Biochemist: A tyrosine sits amid hydrophobic side chains on the sheet of our target, the ribonuclease P protein component of Enterococcus faecalis.

The target reads: MKKSYRVKKEKEFQQVFNKKQSCANRRFVVYVLEKPQQAHFRVGISVGKKIGNAVTRNAVKRKIRASLFQLKDRISPEIDFIVIARPGLEKLSSEEVKANLTHVLNLAKILDVREGIE

The starting minibinder reads: EEILLEIARMIEEMYDNAPDLLEEVRRRSPRLAERLESLIEALKSVMAAITDENGNISFEKVARFARDNPEEYKRYIDRMIEIYFEVQGIQ

Co-folded model of the target and the binder:
């Protein structure tokens, strides 16, 4: 089905979602909005029903919040972003969650950017 | 492709939580509540377009909606996130 779609529609689709709006690794999707002149970043956490029941989802959220707190001084201030947990994240240790979050934030180019290193 | 699906699951989560959030927001900011009510109504149409008859998110429908309405889909996502953070600011 998808292979029968025109290349033109694929390019239009990619343009809408390409430019630093979203980024993913195995465990996370990050969606970023630029907020010029904002003093501190704002972050939301989305953990969907596929992750598990309410207890499991809350445990995942707590691990993500802890990781974000540890990374906060490295995150760009002029953004709002949503961290979306992908299925499988619920099985990870706190250190593995932090490692995967660090990786996806770096892919999104919102980690350590103030130092001029890309 | 996987990014689209995970964004759709984020929309679903926020849509499912919105009624409780609206109740709290009405007490504190009627103007923001009106904006959230308008967003909820718009997202109802989006949810109908991306879910099957059992209410489950369909990857095929998500891909079709986003491909056929790329600017509209992006606007709903950005608007949802903007309102989300405004609500956090009053709590």
């Amino acid at each position: 089905m998808k292979k029968s779609y025109r290349v033109k529609k694929e390019k239009e689709f990619q343009q809408v979602f390409n430019k630093k709006q979203s980024c993913a690794n195995r465990r996370f999707v990050v969606y970023v909005l630029e907020k010029p002149q904002q003093a501190h970043f704002r972050v939301g956490i989305s953990v969907g029903k596929k992750i598990g029941n309410a207890v499991t989802r809350n445990a995942v959220k707590r691990k993500i919040r802890a990781s974000l707190f540890q990374l906060k001084d490295r995150i760009s201030p002029e953004i709002d972003f949503i961290v979306i947990a992908r299925p499988g994240l619920e099985k990870l240790s706190s250190e593995e969650v932090k490692a995967n979050l660090t990786h996806v934030l770096n892919l999104a180019k919102i980690l350590d950017v103030r130092e001029g290193i890309e | 492709e996987e990014i689209l699906l995970e964004i759709a699951r984020m929309i679903e989560e926020m849509y499912d939580n919105a009624p409780d959030l609206l109740e709290e927001v009405r007490r504190r900011s009627p103007r923001l509540a009106e904006r959230l009510e308008s967003l909820i109504e718009a997202l109802k149409s989006v949810m109908a377009a991306i879910t099957d008859e059992n209410g489950n998110i369909s990857f095929e429908k998500v891909a079709r909606f986003a491909r056929d309405n790329p600017e509209e889909y992006k606007r709903y996502i950005d608007r949802m996130i903007e309102i989300y953070f405004e609500v956090q600011g009053i709590q």

How do they meet?

Structural biologist: Binder helices 1 and 4 cover the sheet around that tyrosine, target Tyr31, with basic target residues nearby. Every structure and binding outcome here comes from computation rather than experiment.

Biochemist: What happens with the binder replacement p.Asp78Asn, in helix 4?

Structural biologist: It is predicted to bind better and is carried forward. Asn78 keeps the hydrogen bond to target Tyr31 and adds packing against target Leu33. A neutral amide may suit this hydrophobic neighbourhood better than a carboxylate.

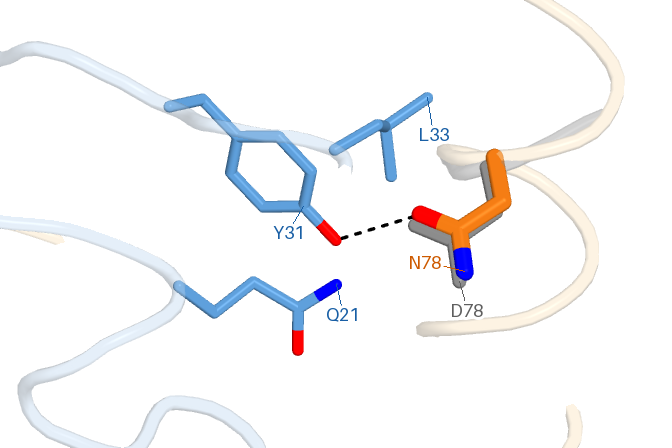
The p.Asp78Asn site, with the old side chain gray, the new one orange, and target Gln21, Tyr31 and Leu33 blue. The close-ups each come from a single predicted structure, whose polar contacts are dashed; the text counts only contacts that most of the models share.

Biochemist: And p.Asn78Gly at the same position?

Structural biologist: Predicted affinity holds about level, so Asn78 stays. Glycine loses the hydrogen bond and only grazes target Leu33, suggesting that the earlier gain came more from removing the charge than from asparagine's contacts.

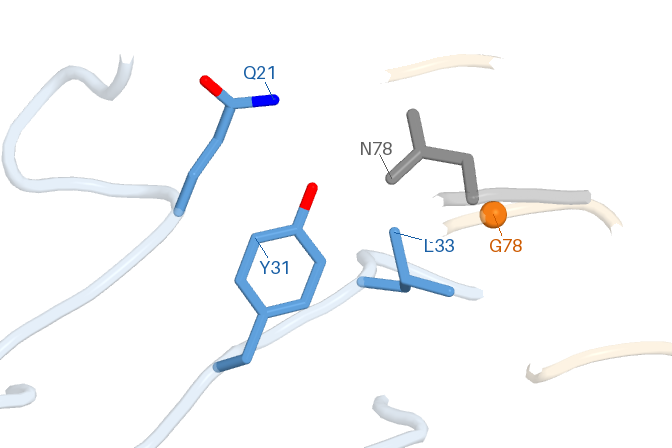
The p.Asn78Gly site with target Gln21, Tyr31 and Leu33.

Biochemist: What about p.Ile3Val + p.Glu6Asp, in helix 1?

Structural biologist: Computed binding goes up, and both join the best design so far. Val3 rests on target Val29, whereas isoleucine met target Ala24. Asp6 keeps the salt bridge to target Arg86, and binder Glu82 gains one to target Lys35. Shorter side chains may seat the helix better, though neither can be credited alone.

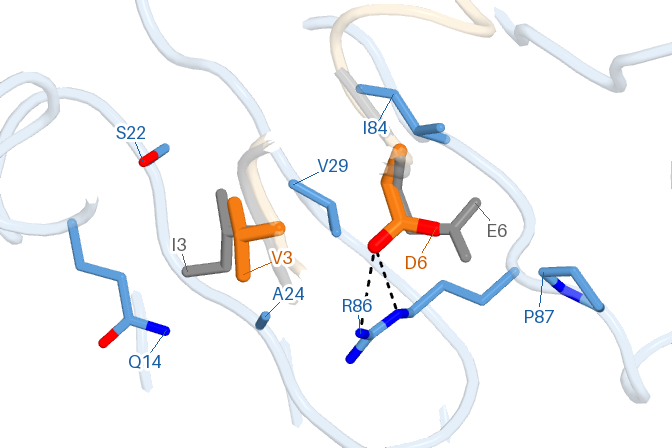
The p.Ile3Val + p.Glu6Asp sites with target Ala24, Val29 and Arg86.

Biochemist: Further along that helix, how does p.Glu12Gln + p.Glu13Leu fare?

Structural biologist: Predicted affinity falls steeply, and the pair is dropped. Binder Glu12 pairs with target Lys49, while binder Glu13 pairs with target Lys61 and hydrogen-bonds to target Ser46 and the Val47 backbone. The new residues lose all of this, so the patch probably prefers acidic partners.

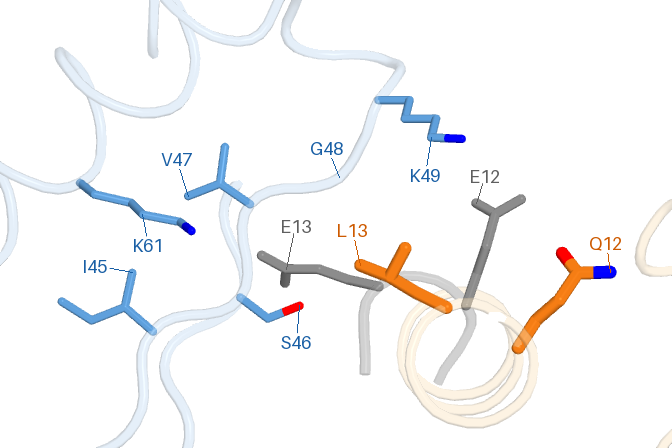
The p.Glu12Gln + p.Glu13Leu sites with target Ser46, Val47, Lys49 and Lys61.

Biochemist: What does p.Ile77Ala do in helix 4?

Structural biologist: It is predicted to weaken binding greatly, so Ile77 remains. Isoleucine lies against target Phe17 and Tyr31, while alanine scarcely reaches the tyrosine, probably leaving a gap beside the rings. Binder Lys74, Asn78 and Glu82 lose contacts too.

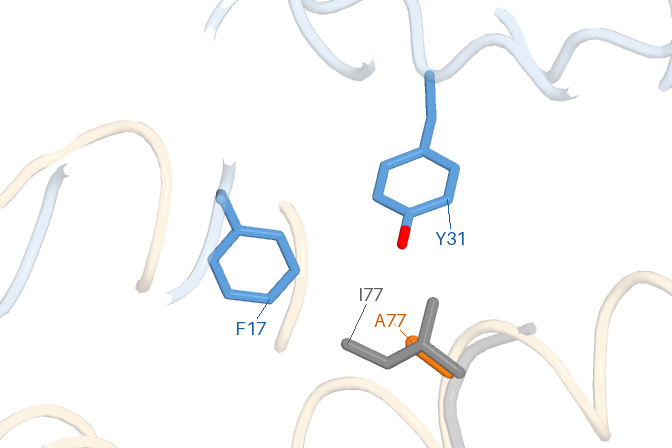
The p.Ile77Ala site with target Phe17 and Tyr31.

Biochemist: And the round with p.Glu13Ile + p.Asn78Met?

Structural biologist: That design is predicted to bind far worse and is set aside. The binder sits differently, with Ile13 on target Val29 and Ile84, and Met78 on target Phe17 and Leu33. Losing the polar contacts at both positions may let it shift, but their shares are unresolved.

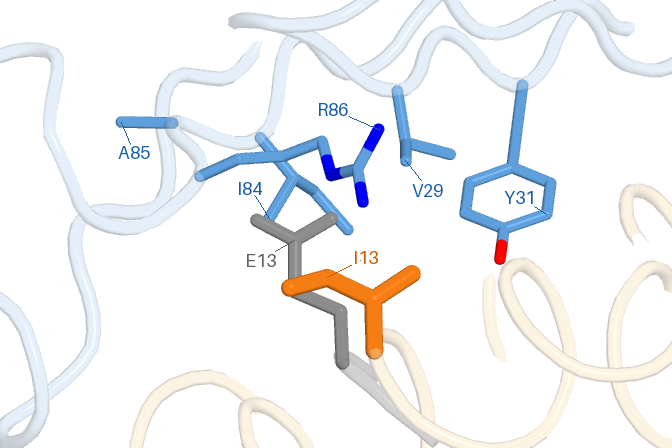
The p.Glu13Ile site with target Val29 and Ile84, the old binder laid onto the new pose.

Biochemist: How about p.Glu13Phe + p.Lys74Ser?

Structural biologist: Computed binding goes down sharply, and neither is kept. The new ring only brushes target Ser46 and Val47, without glutamate's polar bonds. In helix 4, Ser74 loses lysine's hydrogen bond to the target Val16 backbone and its packing on Val16 and Phe17. Either loss could matter.

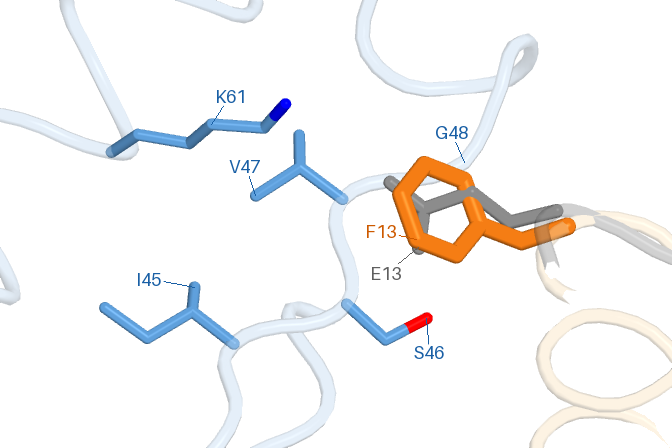
The p.Glu13Phe site with target Ser46, Val47 and Lys61.

Biochemist: What comes of p.Phe85Leu, late in helix 4?

Structural biologist: Predicted binding is essentially unchanged, and Phe85 stays. Leucine still meets target Arg42, Val43 and Asp80, though not Gly44 or Ile82, while binder Gln88 gains a hydrogen bond to the target Val43 backbone. A smaller hydrophobic residue seems adequate.

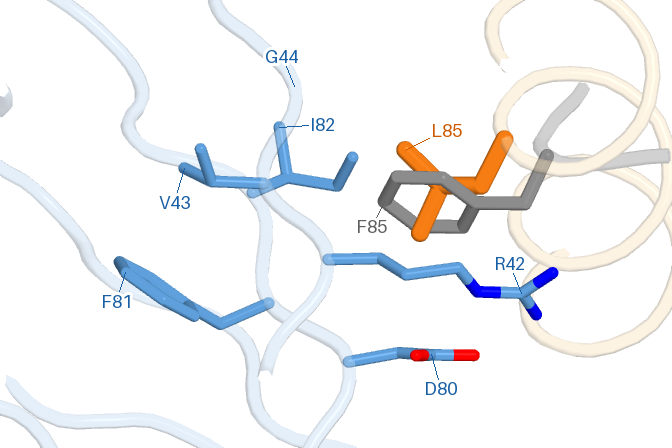
The p.Phe85Leu site with target Arg42, Val43, Asp80 and Ile82.

Biochemist: And p.Phe59Gln + p.Phe85Tyr?

Structural biologist: Predicted affinity falls a long way, so both are discarded. Tyr85 hydrogen-bonds to the backbone of target Gly44 and Phe81, but binder Leu4 and Ile7 leave target Phe17, and Leu4 also leaves target Phe13. Position 59, in helix 3, has no stable target contact in either form. Glutamine there might disturb the binder's own packing, or the new hydroxyl might shift the fit.

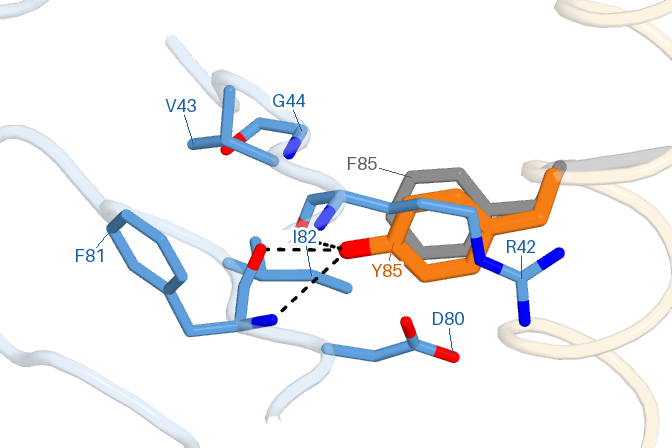
The p.Phe85Tyr site with target Gly44 and Phe81, the old binder laid onto the new pose.

Biochemist: What about p.Asn17Gln, in helix 1?

Structural biologist: Computed binding hardly moves, and the best design so far stands. Neither amide engages the target consistently, which probably explains it.

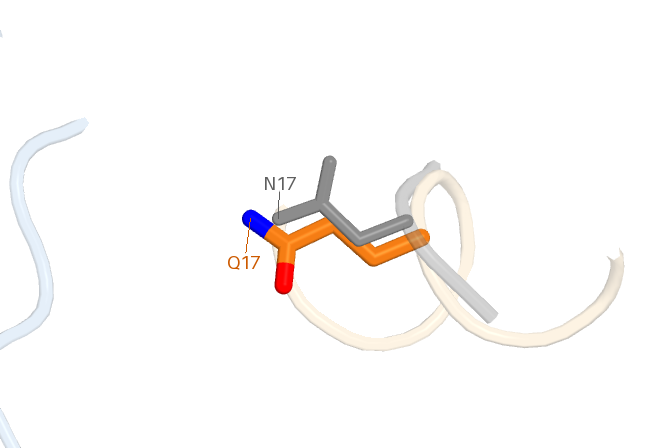
The p.Asn17Gln site, with no target residue near enough to draw.

Biochemist: How does p.Met10Phe + p.Arg67His turn out?

Structural biologist: The pair is predicted to bind much worse and is dropped. In helix 1, Phe10 keeps methionine's packing on target Ile82 and Ile84 but loses target Ser46. In helix 3, His67 gives up arginine's contact with target Phe13. A rigid ring may fit the sheet less well, though either replacement could be responsible.

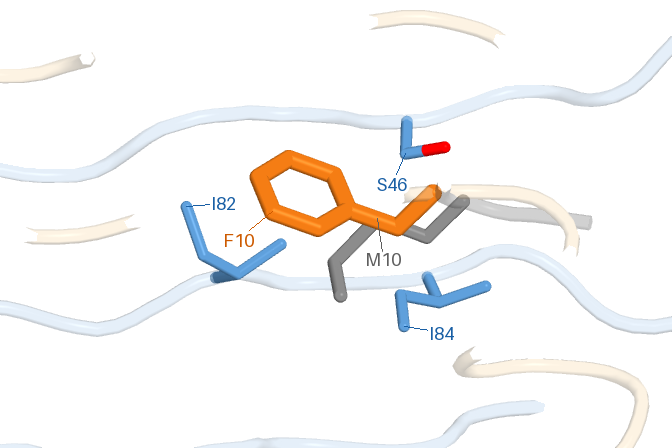
The p.Met10Phe site with target Ser46, Ile82 and Ile84.

Biochemist: And p.Glu2Gln, in the binder's opening loop?

Structural biologist: Predicted affinity stays about the same, and Glu2 is retained. Both residues only skim target Arg86, so this charge appears to add little. Binder Glu82 loses its salt bridge to target Lys35 without evident cost.

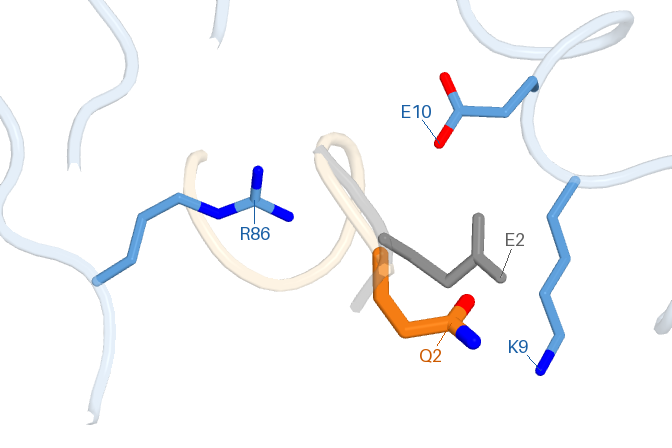
The p.Glu2Gln site with target Lys9, Glu10 and Arg86.

Biochemist: What does p.Glu1Arg + p.Glu13Asp give?

Structural biologist: Little changes in computed binding, so neither is adopted. Arg1 loses a backbone hydrogen bond to target Arg86. Asp13 keeps only the hydrogen bond to target Ser46. Since every hydrophobic replacement here lacks that bond, it may matter more than the bridge to target Lys61.

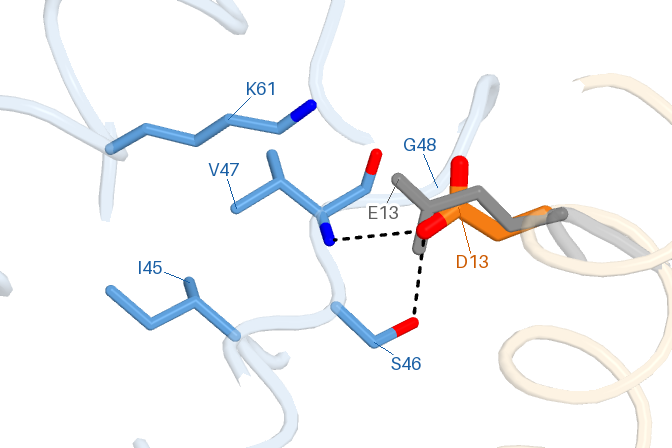
The p.Glu13Asp site with target Ser46, Val47 and Lys61.

Biochemist: How about p.Asp16Thr + p.Tyr84Trp?

Structural biologist: This is predicted to weaken binding, and it is left behind. Thr16, in helix 1, loses the salt bridge to target Lys49. Trp84, in helix 4, keeps target Ile82 but leaves Gly44, and binder Glu13 loses its bond to the target Val47 backbone. Lost charge, added bulk or both could be the cause.

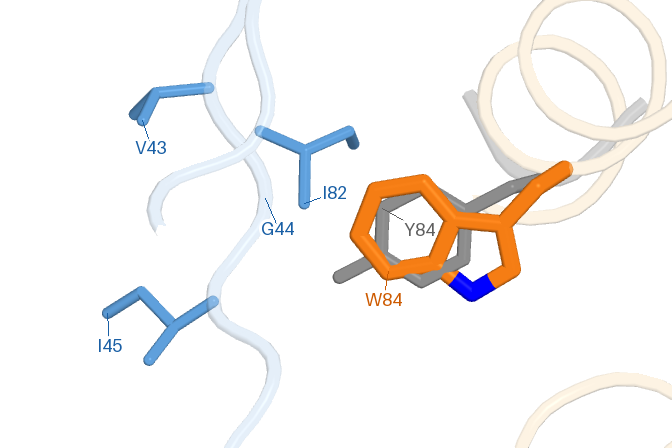
The p.Tyr84Trp site with target Gly44 and Ile82.

Biochemist: And p.Glu1Asp?

Structural biologist: It is predicted to bind about equally well, so Glu1 stays. Aspartate trades the backbone hydrogen bond to target Arg86 for a glancing touch on target Gln14, suggesting that this terminus contributes little.

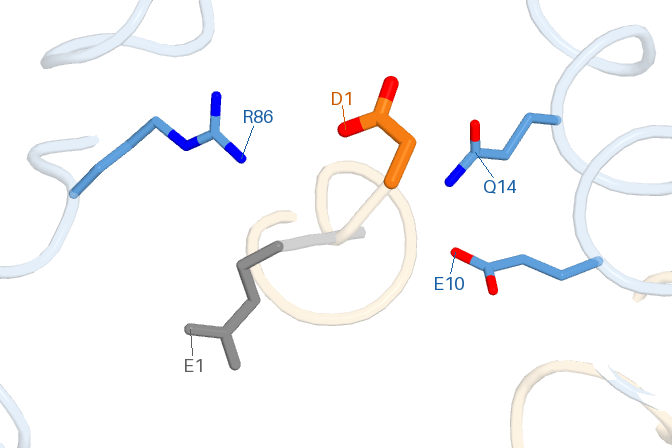
The p.Glu1Asp site with target Gln14 and Arg86, the old binder laid onto the new pose.

Biochemist: What happens with p.Met10Ile?

Structural biologist: Predicted affinity falls drastically, and Met10 is kept. Methionine lies across target Ser46, Ile82 and Ile84, where a shorter, branched chain may fit poorly. The variant cannot be placed reliably, however, so no new contacts can confirm that.

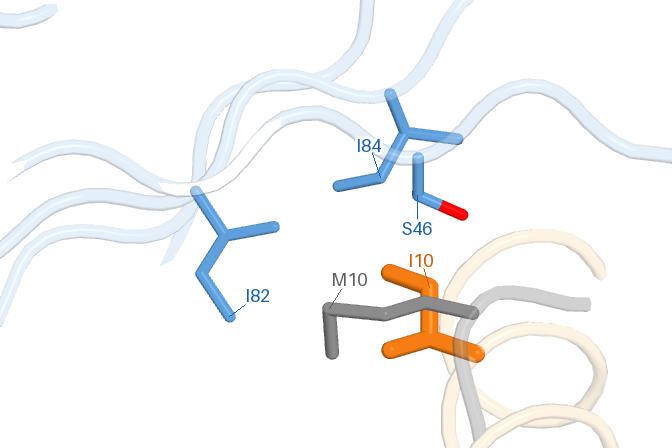
The p.Met10Ile site with target Ser46, Ile82 and Ile84.

Biochemist: Which design comes out best overall?

Structural biologist: The one carrying p.Ile3Val + p.Glu6Asp + p.Asp78Asn, which is predicted to bind far better than the start, with a confidently modelled interface.

It reads: EEVLLDIARMIEEMYDNAPDLLEEVRRRSPRLAERLESLIEALKSVMAAITDENGNISFEKVARFARDNPEEYKRYINRMIEIYFEVQGIQ

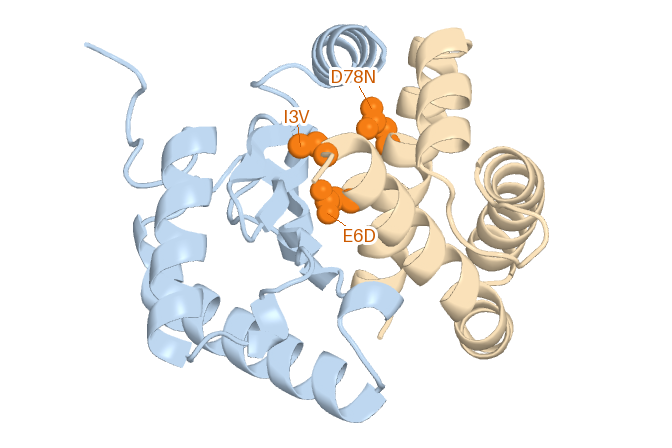
The whole final complex, with the target pale blue, the binder pale orange, and side chains that differ from the start as orange spheres.

Biochemist: So what does this target want from a binder?

Structural biologist: The predictions favor a hydrophobic centre with acidic edges. On the binder, the clearest needs are flexible Met10 over the sheet and bulky Ile77 against target Phe17 and Tyr31. They also favor an uncharged residue such as asparagine at 78, and accept phenylalanine or leucine at 85.

Paired replacements give less certain support to a carboxylate at 13 reaching target Ser46, acids at 12 and 16 facing target Lys49, and compact Val3 with Asp6 near target Val29 and Arg86. They likewise suggest keeping binder Phe59, Arg67, Lys74 and Tyr84, while positions 1, 2 and 17 look tolerant. The predictions argue against shrinking 77 to alanine, putting a branched or aromatic residue at 10, making 13 hydrophobic, or returning aspartate to 78.